Designing an antibody Fv against the transcriptional antiterminator Rof

The target is Rof from Gammaproteobacteria: MVTCAQHDYIEIACLYQISVCLELEHGEFVKGIALDTAYDQQKRHCILINTDEGDQWIPIDSLCAMHAMSKNPHFSEIYFQ

The starting Fv, with its heavy chain (HC) and light chain (LC) each numbered sequentially, is: VH: DVQLQESGPSLVKPSQTLSLTCSVTGDSVTSDVWSWIRKFPGNRLEYMGYVFYDGETDYNPSLKSRISITRDTSKNQYYLDLNSVTTEDTATYYCANQIFNYWGQGTLVTVSA VL: DIVLTQSPATLSVTPGNSVSLSCRASQSVLNVLHWYQQKSHESPRLLIKAASILESGIPSRFSGSGSGTDFTLSINSVETEDFGMYFCQQRLGWLTTFGGGTKLEIK

Co-folded model of the target and the binder:
């Protein structure tokens, strides 16, 4: 479960359109620009990432870490467990 | 598997520019964030700066007026230039990736007259 | 700057005994605190990421705990290859910082 403090960093990444590398469970990575959050049809809270392959919605509960790929004053990395 | 290797001079005179190269194999220099770190005599580690995947840089404020980090995508290398060195810049210099799970072997640079 | 203070500066131990190393942050770093080992003439090696996550390939006798400002690296049954320097690092903000290190040496 992502804490309120950790979720604030997800909102920051989307607000400022920060390029991120998302580390998913089982060592999977997704790189792209953070754009938005929304709920899917299963009521999972998701983050929208614009990747080289197009836009992807990723459930926030599946995130292990978020690493900043672009310069920003807010964070370098956040771990969600 | 990613490997990093530092190269450059081992001795630099005060007031000169220290210039080092990090050669990256096993990954593209444009696909990660790459950093320079140094270790002083007495085992203190200091983050120096990094170059982001889009080529922007961020530097430790204590070095900002003297440091430049650049890269050459065709050679898959990135570089450190530290201007106006003094004997207090004597250290072992390391390159590393963003999450610091890959480090170069380190290169000792001595600043001495 | 987020200052990381490691204690003790030096820890002497007989192999087979267990030890704990402390890292204290000057302000909360959440769980974004990592531990490294550095042996003589080698580069640093990542042991523990995010306070408690054991890096792949690291022996299970290493463990990490803590959050916020107080963090601990524990080594159960120290082996001879474990002697060397140990550093903590925070990467919450863009200005990453390291602790001053703890030297683990044979008693």
């Amino acid at each position: 479960m992502v804490t309120c403090a950790q979720h604030d960093y997800i909102e920051i990444a989307c607000l400022y359109q920060i390029s991120v590398c998302l580390e998913l469970e089982h060592g999977e990575f997704v790189k792209g620009i953070a754009l938005d959050t929304a709920y899917d049809q299963q009521k999972r809270h998701c983050i929208l990432i614009n990747t080289d392959e197009g836009d992807q919605w990723i459930p926030i509960d599946s995130l292990c870490a978020m690493h900043a790929m672009s310069k920003n004053p807010h964070f370098s990395e956040i771990y969600f467990q | 598997d990613v490997q990093l290797q530092e190269s450059g001079p081992s001795l630099v005179k005060p007031s000169q520019t220290l210039s080092l190269t990090c050669s990256v194999t096993g990954d593209s220099v444009t696909s990660d964030v790459w950093s320079w770190i140094r270790k002083f005599p007495g085992n203190r580690l200091e983050y120096m700066g990094y170059v982001f995947y889009d080529g922007e840089t961020d530097y430790n404020p204590s070095l900002k007026s003297r440091i430049s980090i650049t890269r050459d995508t065709s050679k898959n290398q990135y570089y450190l230039d530290l201007n106006s060195v003094t004997t207090e810049d004597t250290a072992t210099y390391y390159c590393a990736n963003q999450i610091f799970n890959y480090w170069g072997q380190g290169t000792l640079v001595t600043v001495s007259a | 700057d987020i200052v990381l203070t490691q204690s003790p500066a030096t820890l002497s131990v007989t192999p087979g005994n267990s030890v704990s190393l402390s890292c204290r942050a000057s302000q909360s770093v959440l769980n974004v605190l990592h531990w490294y080992q550095q042996k003589s003439h080698e580069s640093p090696r990542l042991l523990i990421k995010a306070a408690s996550i054991l890096e792949s390939g690291i022996p299970s006798r290493f463990s990490g705990s803590g959050s916020g400002t107080d963090f601990t690296l524990s080594i159960n049954s120290v082996e001879t290859e474990d002697f060397g320097m140990y550093f903590c690092q925070q990467r919450l903000g863009w200005l990453t910082t390291f602790g001053g290190g703890t030297k683990l040496e044979i008693k």

All structures and binding outcomes here are computed predictions, not measurements.

HC Phe52 rests against the target's Ser70 and Lys71, and LC Leu92 shares a backbone hydrogen bond with its Ser76. Can a design with both changed to Tyr out-bind the starting Fv? No, the two are predicted to tie, so the start remains the current lead. HC Tyr52 also reaches the target's Met69, while LC Tyr92 has no lasting contact. A gain and a loss may be cancelling.

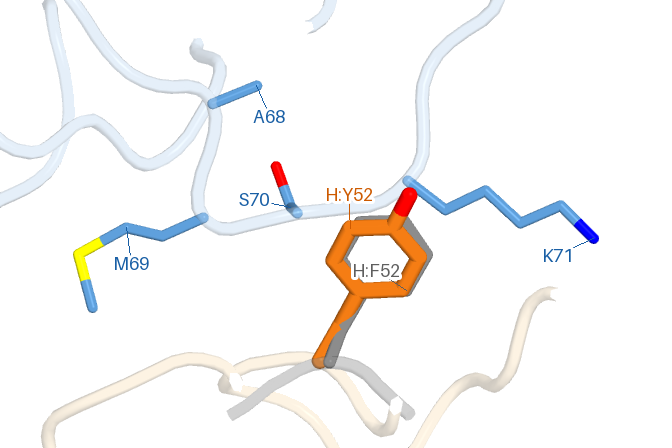
HC Phe52 to Tyr beside the target's Ala68, Met69, Ser70 and Lys71, with the old side chain gray, the new one orange and target residues blue. In every panel, a dashed line is a polar contact in that particular model; a bond that most other predictions lack is treated as absent in the text.

How would LC Leu92 to Ile, at that same link to the target's Ser76, change the interaction? It is predicted to strengthen it, and this design becomes the lead. A hydrogen bond to Ser76 remains, and HC Asp27 and Asp32 gain salt bridges to the target's Lys31. Those lie far from the substitution, so the branched side chain may act by adjusting how the whole Fv sits.

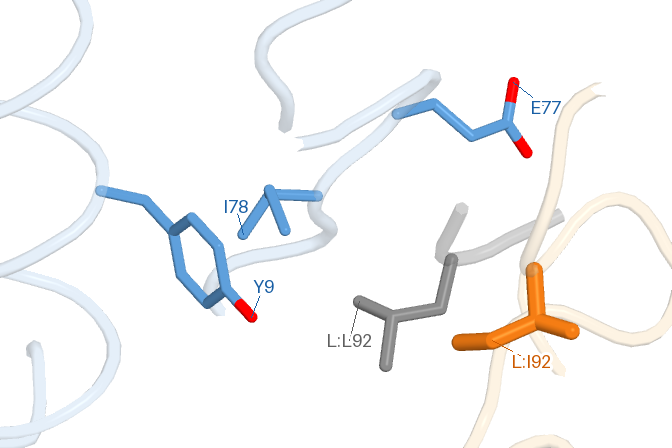
LC Leu92 to Ile, with the target's Tyr9, Glu77 and Ile78.

LC Ile53 only grazes the target's Tyr79, and LC Gly93 its Ser76. Which way does affinity move with LC Ile53 to Thr and LC Gly93 to Ile? Upward, by prediction, and both are carried forward. LC Thr53 makes no lasting contact, and LC Ile93 brushes the target's His74, Phe75 and Ser76. LC Leu30 now meets the target's Tyr9, LC Val32 its Tyr79, and LC Arg91 the backbone of its Glu77. This closer light-chain fit seems to outweigh the loss of heavy-chain bonds to the target's Lys31.

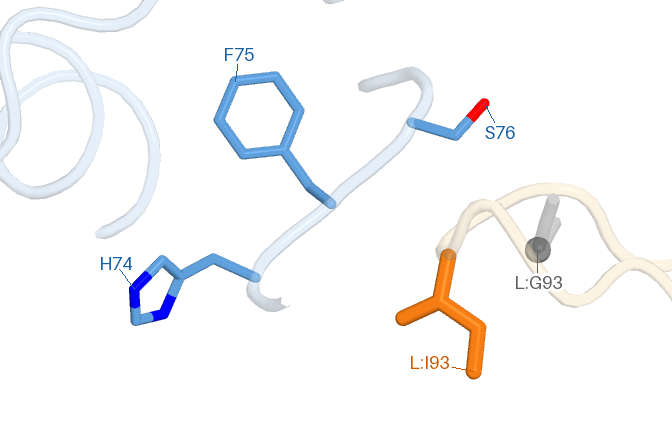
LC Gly93 to Ile, with the target's His74, Phe75 and Ser76.

HC Ser31 now has no stable partner, while LC Ile92 bonds to the target's Ser76 and leans on its Ile78. Do HC Ser31 to Arg and LC Ile92 back to Leu make a better or a worse binder? A better one, as modelled, and it takes the lead. HC Arg31 forms a salt bridge with the target's Asp52 and a backbone hydrogen bond with its Lys31, despite that lysine's like charge. LC Leu92 keeps the Ser76 bond, and HC Val33, Phe52 and Tyr53 gain contacts with the target's Met69. The new charge pair plausibly helps, though neither substitution is tested alone in this setting.

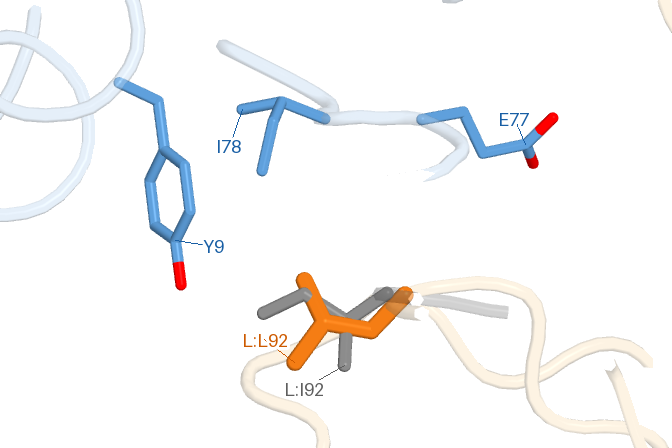
LC Ile92 to Leu, with the target's Tyr9, Glu77 and Ile78.

HC Tyr53 lies against the target's Met69 and bonds to its backbone, and LC Ala50 sits on its Tyr79. Can HC Tyr53 to Trp with LC Ala50 to Lys beat the current lead? No, it is predicted to fall far short. HC Trp53 gains a hydrogen bond to the target's Ser19 but loses the one to Met69. LC Lys50 stays on Tyr79 and reaches the backbone of the target's Gln81. Either larger side chain may disturb a close fit.

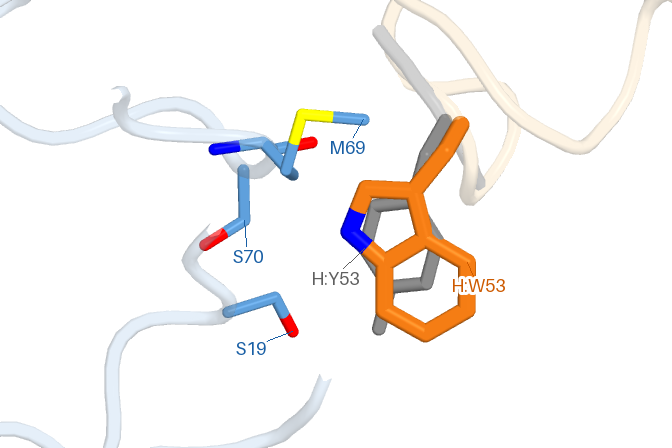
HC Tyr53 to Trp, with the target's Ser19, Met69 and Ser70.

HC Phe52 covers the target's Met69, Ser70 and Lys71, and LC Leu92 holds the backbone of its Ser76. What would HC Phe52 to Tyr and LC Leu92 to Thr do to binding? They are expected to weaken it greatly. HC Tyr52 keeps the same neighbors, but LC Thr92 loses the hydrogen bond. HC Ile99 also leaves the target's Cys21 and Met69, and HC Phe100 its Phe29. Since HC Tyr52 appeared in the earlier tie, suspicion leans toward the threonine, without proof.

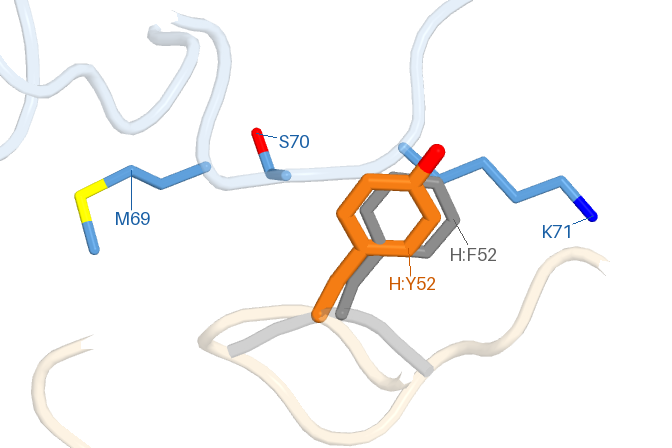
HC Phe52 to Tyr, with the target's Met69, Ser70 and Lys71.

HC Asp58 lies against the target's Lys71 in a salt bridge, while LC Leu95 has no regular target contact. In which direction do HC Asp58 to Glu and LC Leu95 to Pro shift affinity? Neither; predicted affinity is about unchanged, and the lead stays. HC Glu58 still touches Lys71 without the salt bridge, and LC Pro95 remains out of contact. That exact charge pairing may be dispensable.

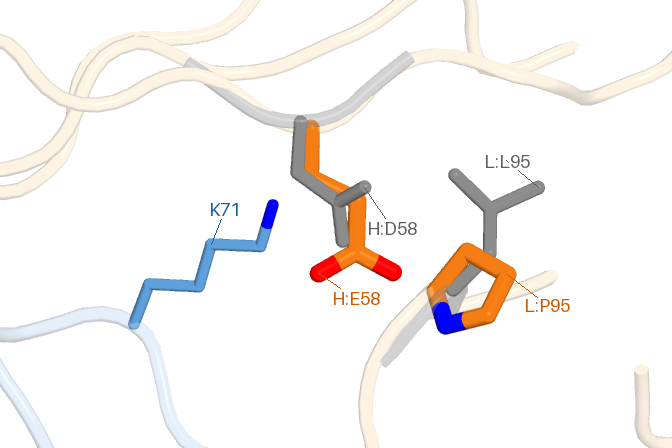
HC Asp58 to Glu and LC Leu95 to Pro, with the target's Lys71.

HC Gln98 skims the target's Glu77, and HC Phe100 rests on its Phe29. Is the binder better or worse with HC Gln98 to Leu and HC Phe100 to Arg? Worse, in the prediction. HC Leu98 has no stable contact, and although HC Arg100 still meets Phe29, HC Ile99 loses the target's Cys21. Backbone bonds to the target's Lys31 and Lys71 also go. A charged group may suit this nonpolar patch less well than a ring.

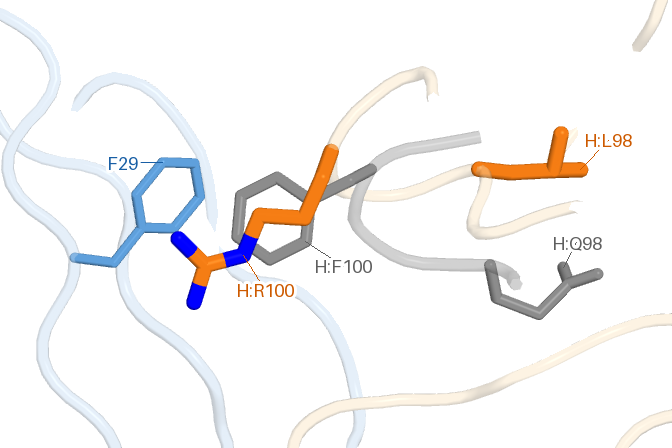
HC Phe100 to Arg and HC Gln98 to Leu, with the target's Phe29.

Can HC Phe52 to Trp alone, over the target's Met69, Ser70 and Lys71, outdo the lead? No, its predicted binding is much weaker. The indole adds contact with the target's Ala68, but LC Arg91 and Trp94 lose their hold on its Phe75 and Ser76. The larger ring probably tilts the Fv at the light chain's expense.

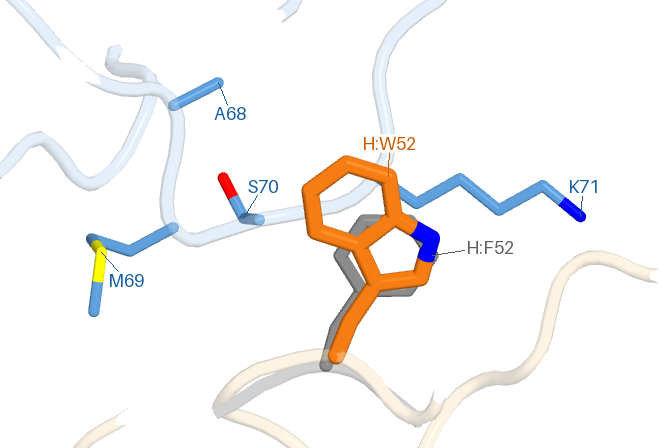
HC Phe52 to Trp, with the target's Ala68, Met69, Ser70 and Lys71.

HC Tyr53 engages the target's Met69, whereas LC Ser52 has no settled partner. How would HC Tyr53 to His and LC Ser52 to Phe affect the interaction? They would weaken it sharply, as computed. HC His53 keeps the Met69 contacts and adds the target's Ser70, and LC Phe52 just brushes its Gln81. However, HC Phe52 and Ile99 both come off Met69, and HC Ile99 off the target's Cys21, which may account for the drop.

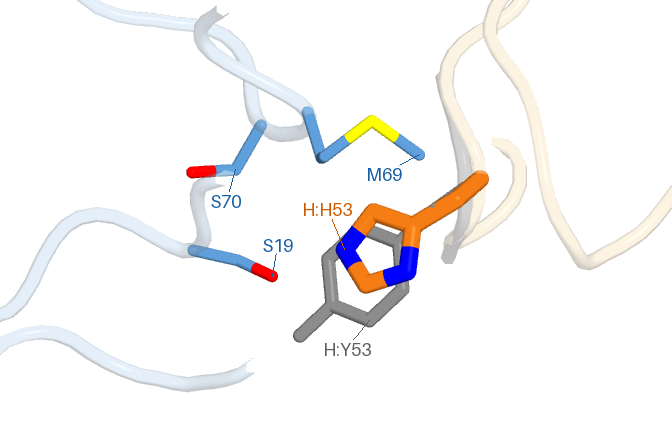
HC Tyr53 to His, with the target's Ser19, Met69 and Ser70.

HC Ile99 nestles among the target's Cys21, His67 and Met69. Where does affinity go with HC Ile99 to Leu? Predicted affinity drops. Leucine retains only His67, and HC Phe100 loses the target's Phe29. The two side chains are the same size, so the position of the branch seems to matter.

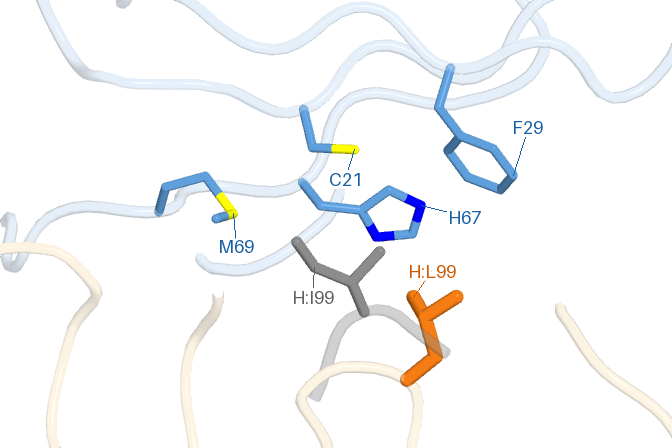
HC Ile99 to Leu, with the target's Cys21, Phe29, His67 and Met69.

Does HC Asp58 to Gly, at the salt bridge to the target's Lys71, give a better or a worse binder? A far worse one is predicted. Glycine makes no lasting contact, HC Phe52 leaves Lys71, and HC Tyr53 loses its backbone bond to the target's Met69. Since Glu was tolerated without the salt bridge, the cost may lie in losing a side chain against the lysine or in loosening the binder's loop.

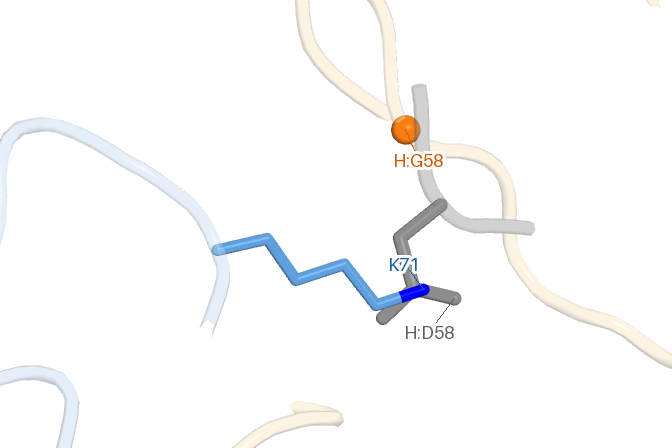
HC Asp58 to Gly, with the target's Lys71.

HC Phe52 and Ile99 share the target's Met69, the first also touching Ser70 and Lys71, the second Cys21 and His67. Can HC Phe52 to Val with HC Ile99 to Asn out-bind the lead? No, it falls well behind in the prediction. HC Val52 loses touch with the target, HC Asn99 only grazes His67, and backbone bonds to Met69 and Lys71 vanish. Shrinking one side chain and making the other polar likely strips away much of the hydrophobic contact.

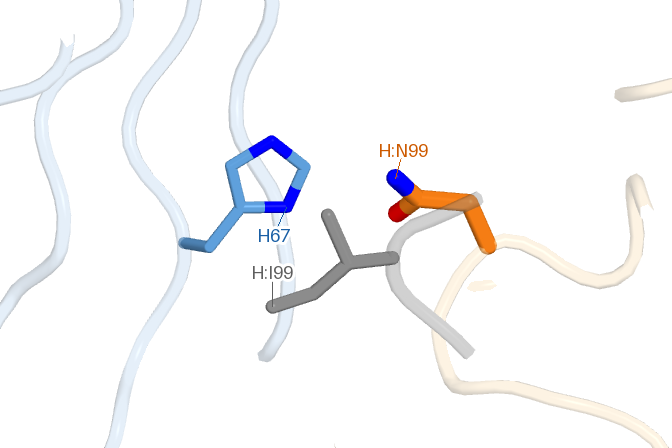
HC Ile99 to Asn near the target's His67, with the old binder laid onto the new pose.

HC Phe52 spans the target's Met69 to Lys71, and LC Thr96 lightly touches its Ser76. How would HC Phe52 to Pro and LC Thr96 to Ser alter binding? They are expected to weaken it. HC Pro52 only skims Met69 and Ser70, LC Ser96 loses contact, and HC Glu56 and Thr57 release Lys71. Proline probably cannot cover the surface that the aromatic ring does.

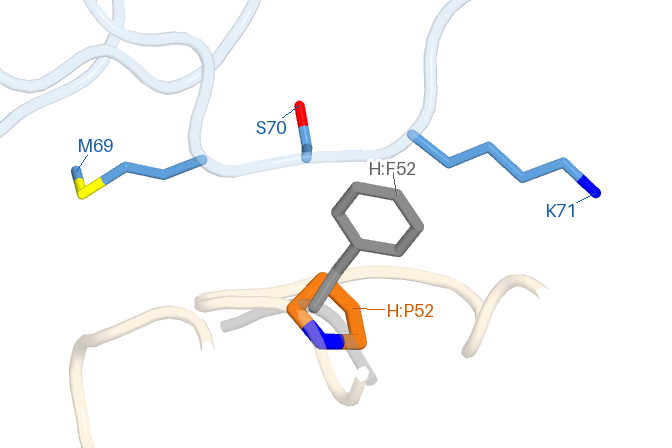
HC Phe52 to Pro, with the target's Met69, Ser70 and Lys71.

HC Trp34 has no persistent target contact, while HC Ile99 meets the target's Cys21, His67 and Met69. Which way do HC Trp34 to Val and HC Ile99 to Phe move affinity? Downward, as modelled. HC Phe99 keeps His67 but trades Cys21 and Met69 for the target's Phe29, suggesting a poorer fit. HC Val34 remains out of contact, though replacing a tryptophan that normally fills the domain's core could also contribute.

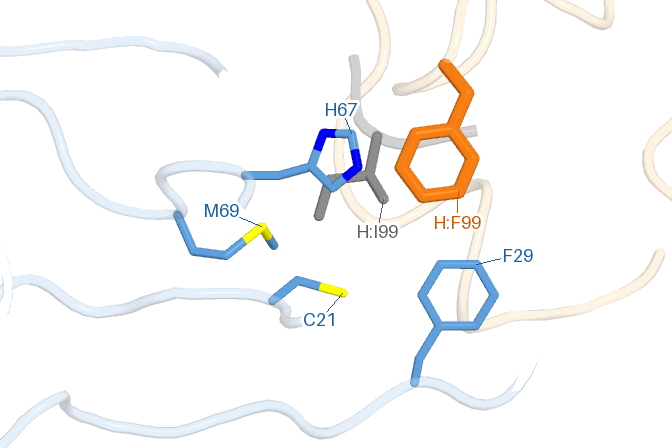
HC Ile99 to Phe, with the target's Cys21, Phe29, His67 and Met69.

HC Thr57 bonds through its backbone to the target's Lys71, and LC Asn31 grazes its Tyr79. Do HC Thr57 to Val and LC Asn31 to Ile make the binder better or worse? Much worse, by prediction. HC Val57 keeps the bond and LC Ile31 settles onto Tyr79, so the local contacts do not explain it. Farther off, HC Phe52 and Ile99 lose the target's Met69, and HC Ile99 its Cys21.

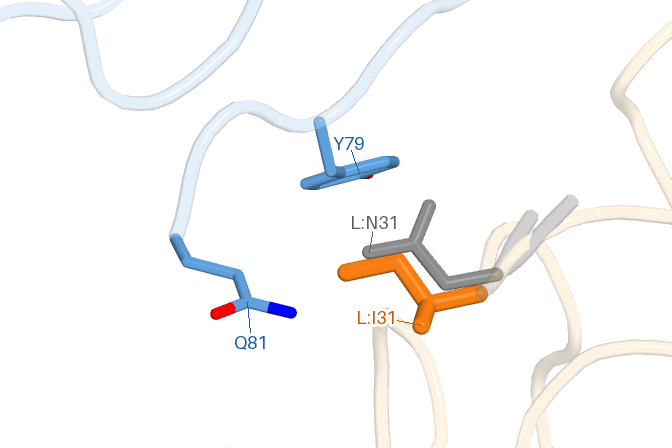
LC Asn31 to Ile, with the target's Tyr79 and Gln81.

LC Thr53 has no fixed partner, and LC Thr96 brushes the target's Ser76. Can a design with both changed to Ile surpass the lead? No, it is predicted to bind less well. LC Ile53 just reaches the target's Gln81, and LC Ile96 still only brushes Ser76. HC Ile99 and Phe100 slip from the target's Cys21, Met69 and Phe29, perhaps through a shift of the whole Fv.

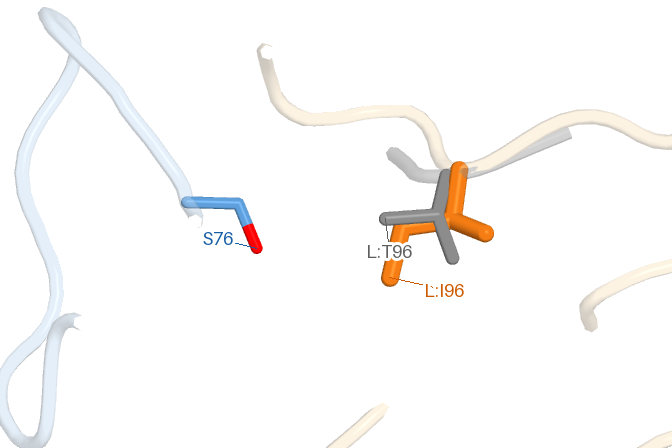
LC Thr96 to Ile, with the target's Ser76.

The best design overall differs from the start by HC Ser31 to Arg, LC Ile53 to Thr and LC Gly93 to Ile. It is predicted to bind far better than the start, through a confidently modelled interface.

Its sequence is: VH: DVQLQESGPSLVKPSQTLSLTCSVTGDSVTRDVWSWIRKFPGNRLEYMGYVFYDGETDYNPSLKSRISITRDTSKNQYYLDLNSVTTEDTATYYCANQIFNYWGQGTLVTVSA VL: DIVLTQSPATLSVTPGNSVSLSCRASQSVLNVLHWYQQKSHESPRLLIKAASTLESGIPSRFSGSGSGTDFTLSINSVETEDFGMYFCQQRLIWLTTFGGGTKLEIK

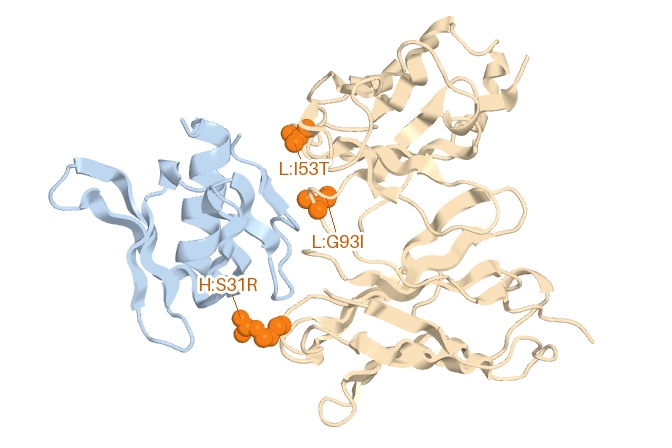
The whole final complex, with the target pale blue, the binder pale orange and the side chains that differ from the start as orange spheres.

For this target, the predictions favor well-fitted hydrophobic side chains around Rof's Cys21, Phe29, His67 and Met69, with Ile at HC 99 and aromatic rings at HC 52, 53 and 100. They favor a side chain such as Asp or Glu at HC 58 against Rof's Lys71, and the best design pairs HC Arg31 with Rof's Asp52. In the light chain, Leu or Ile at LC 92 keeps a hydrogen bond to Rof's Ser76, alongside LC Trp94. LC Arg91 and His34 supply polar partners for Rof's Glu77, small nonpolar LC Val32 and Ala50 lie on its Tyr79, and LC Lys49 pairs with its Glu23.

The predictions argue against Trp at HC 52, Gly at HC 58 and even Leu at HC 99, and less directly against small residues at HC 52. Be wary of any substitution that adds a local contact while pulling HC Ile99 away from Rof's Cys21 and Met69, a loss that recurs among the designs predicted to be weaker.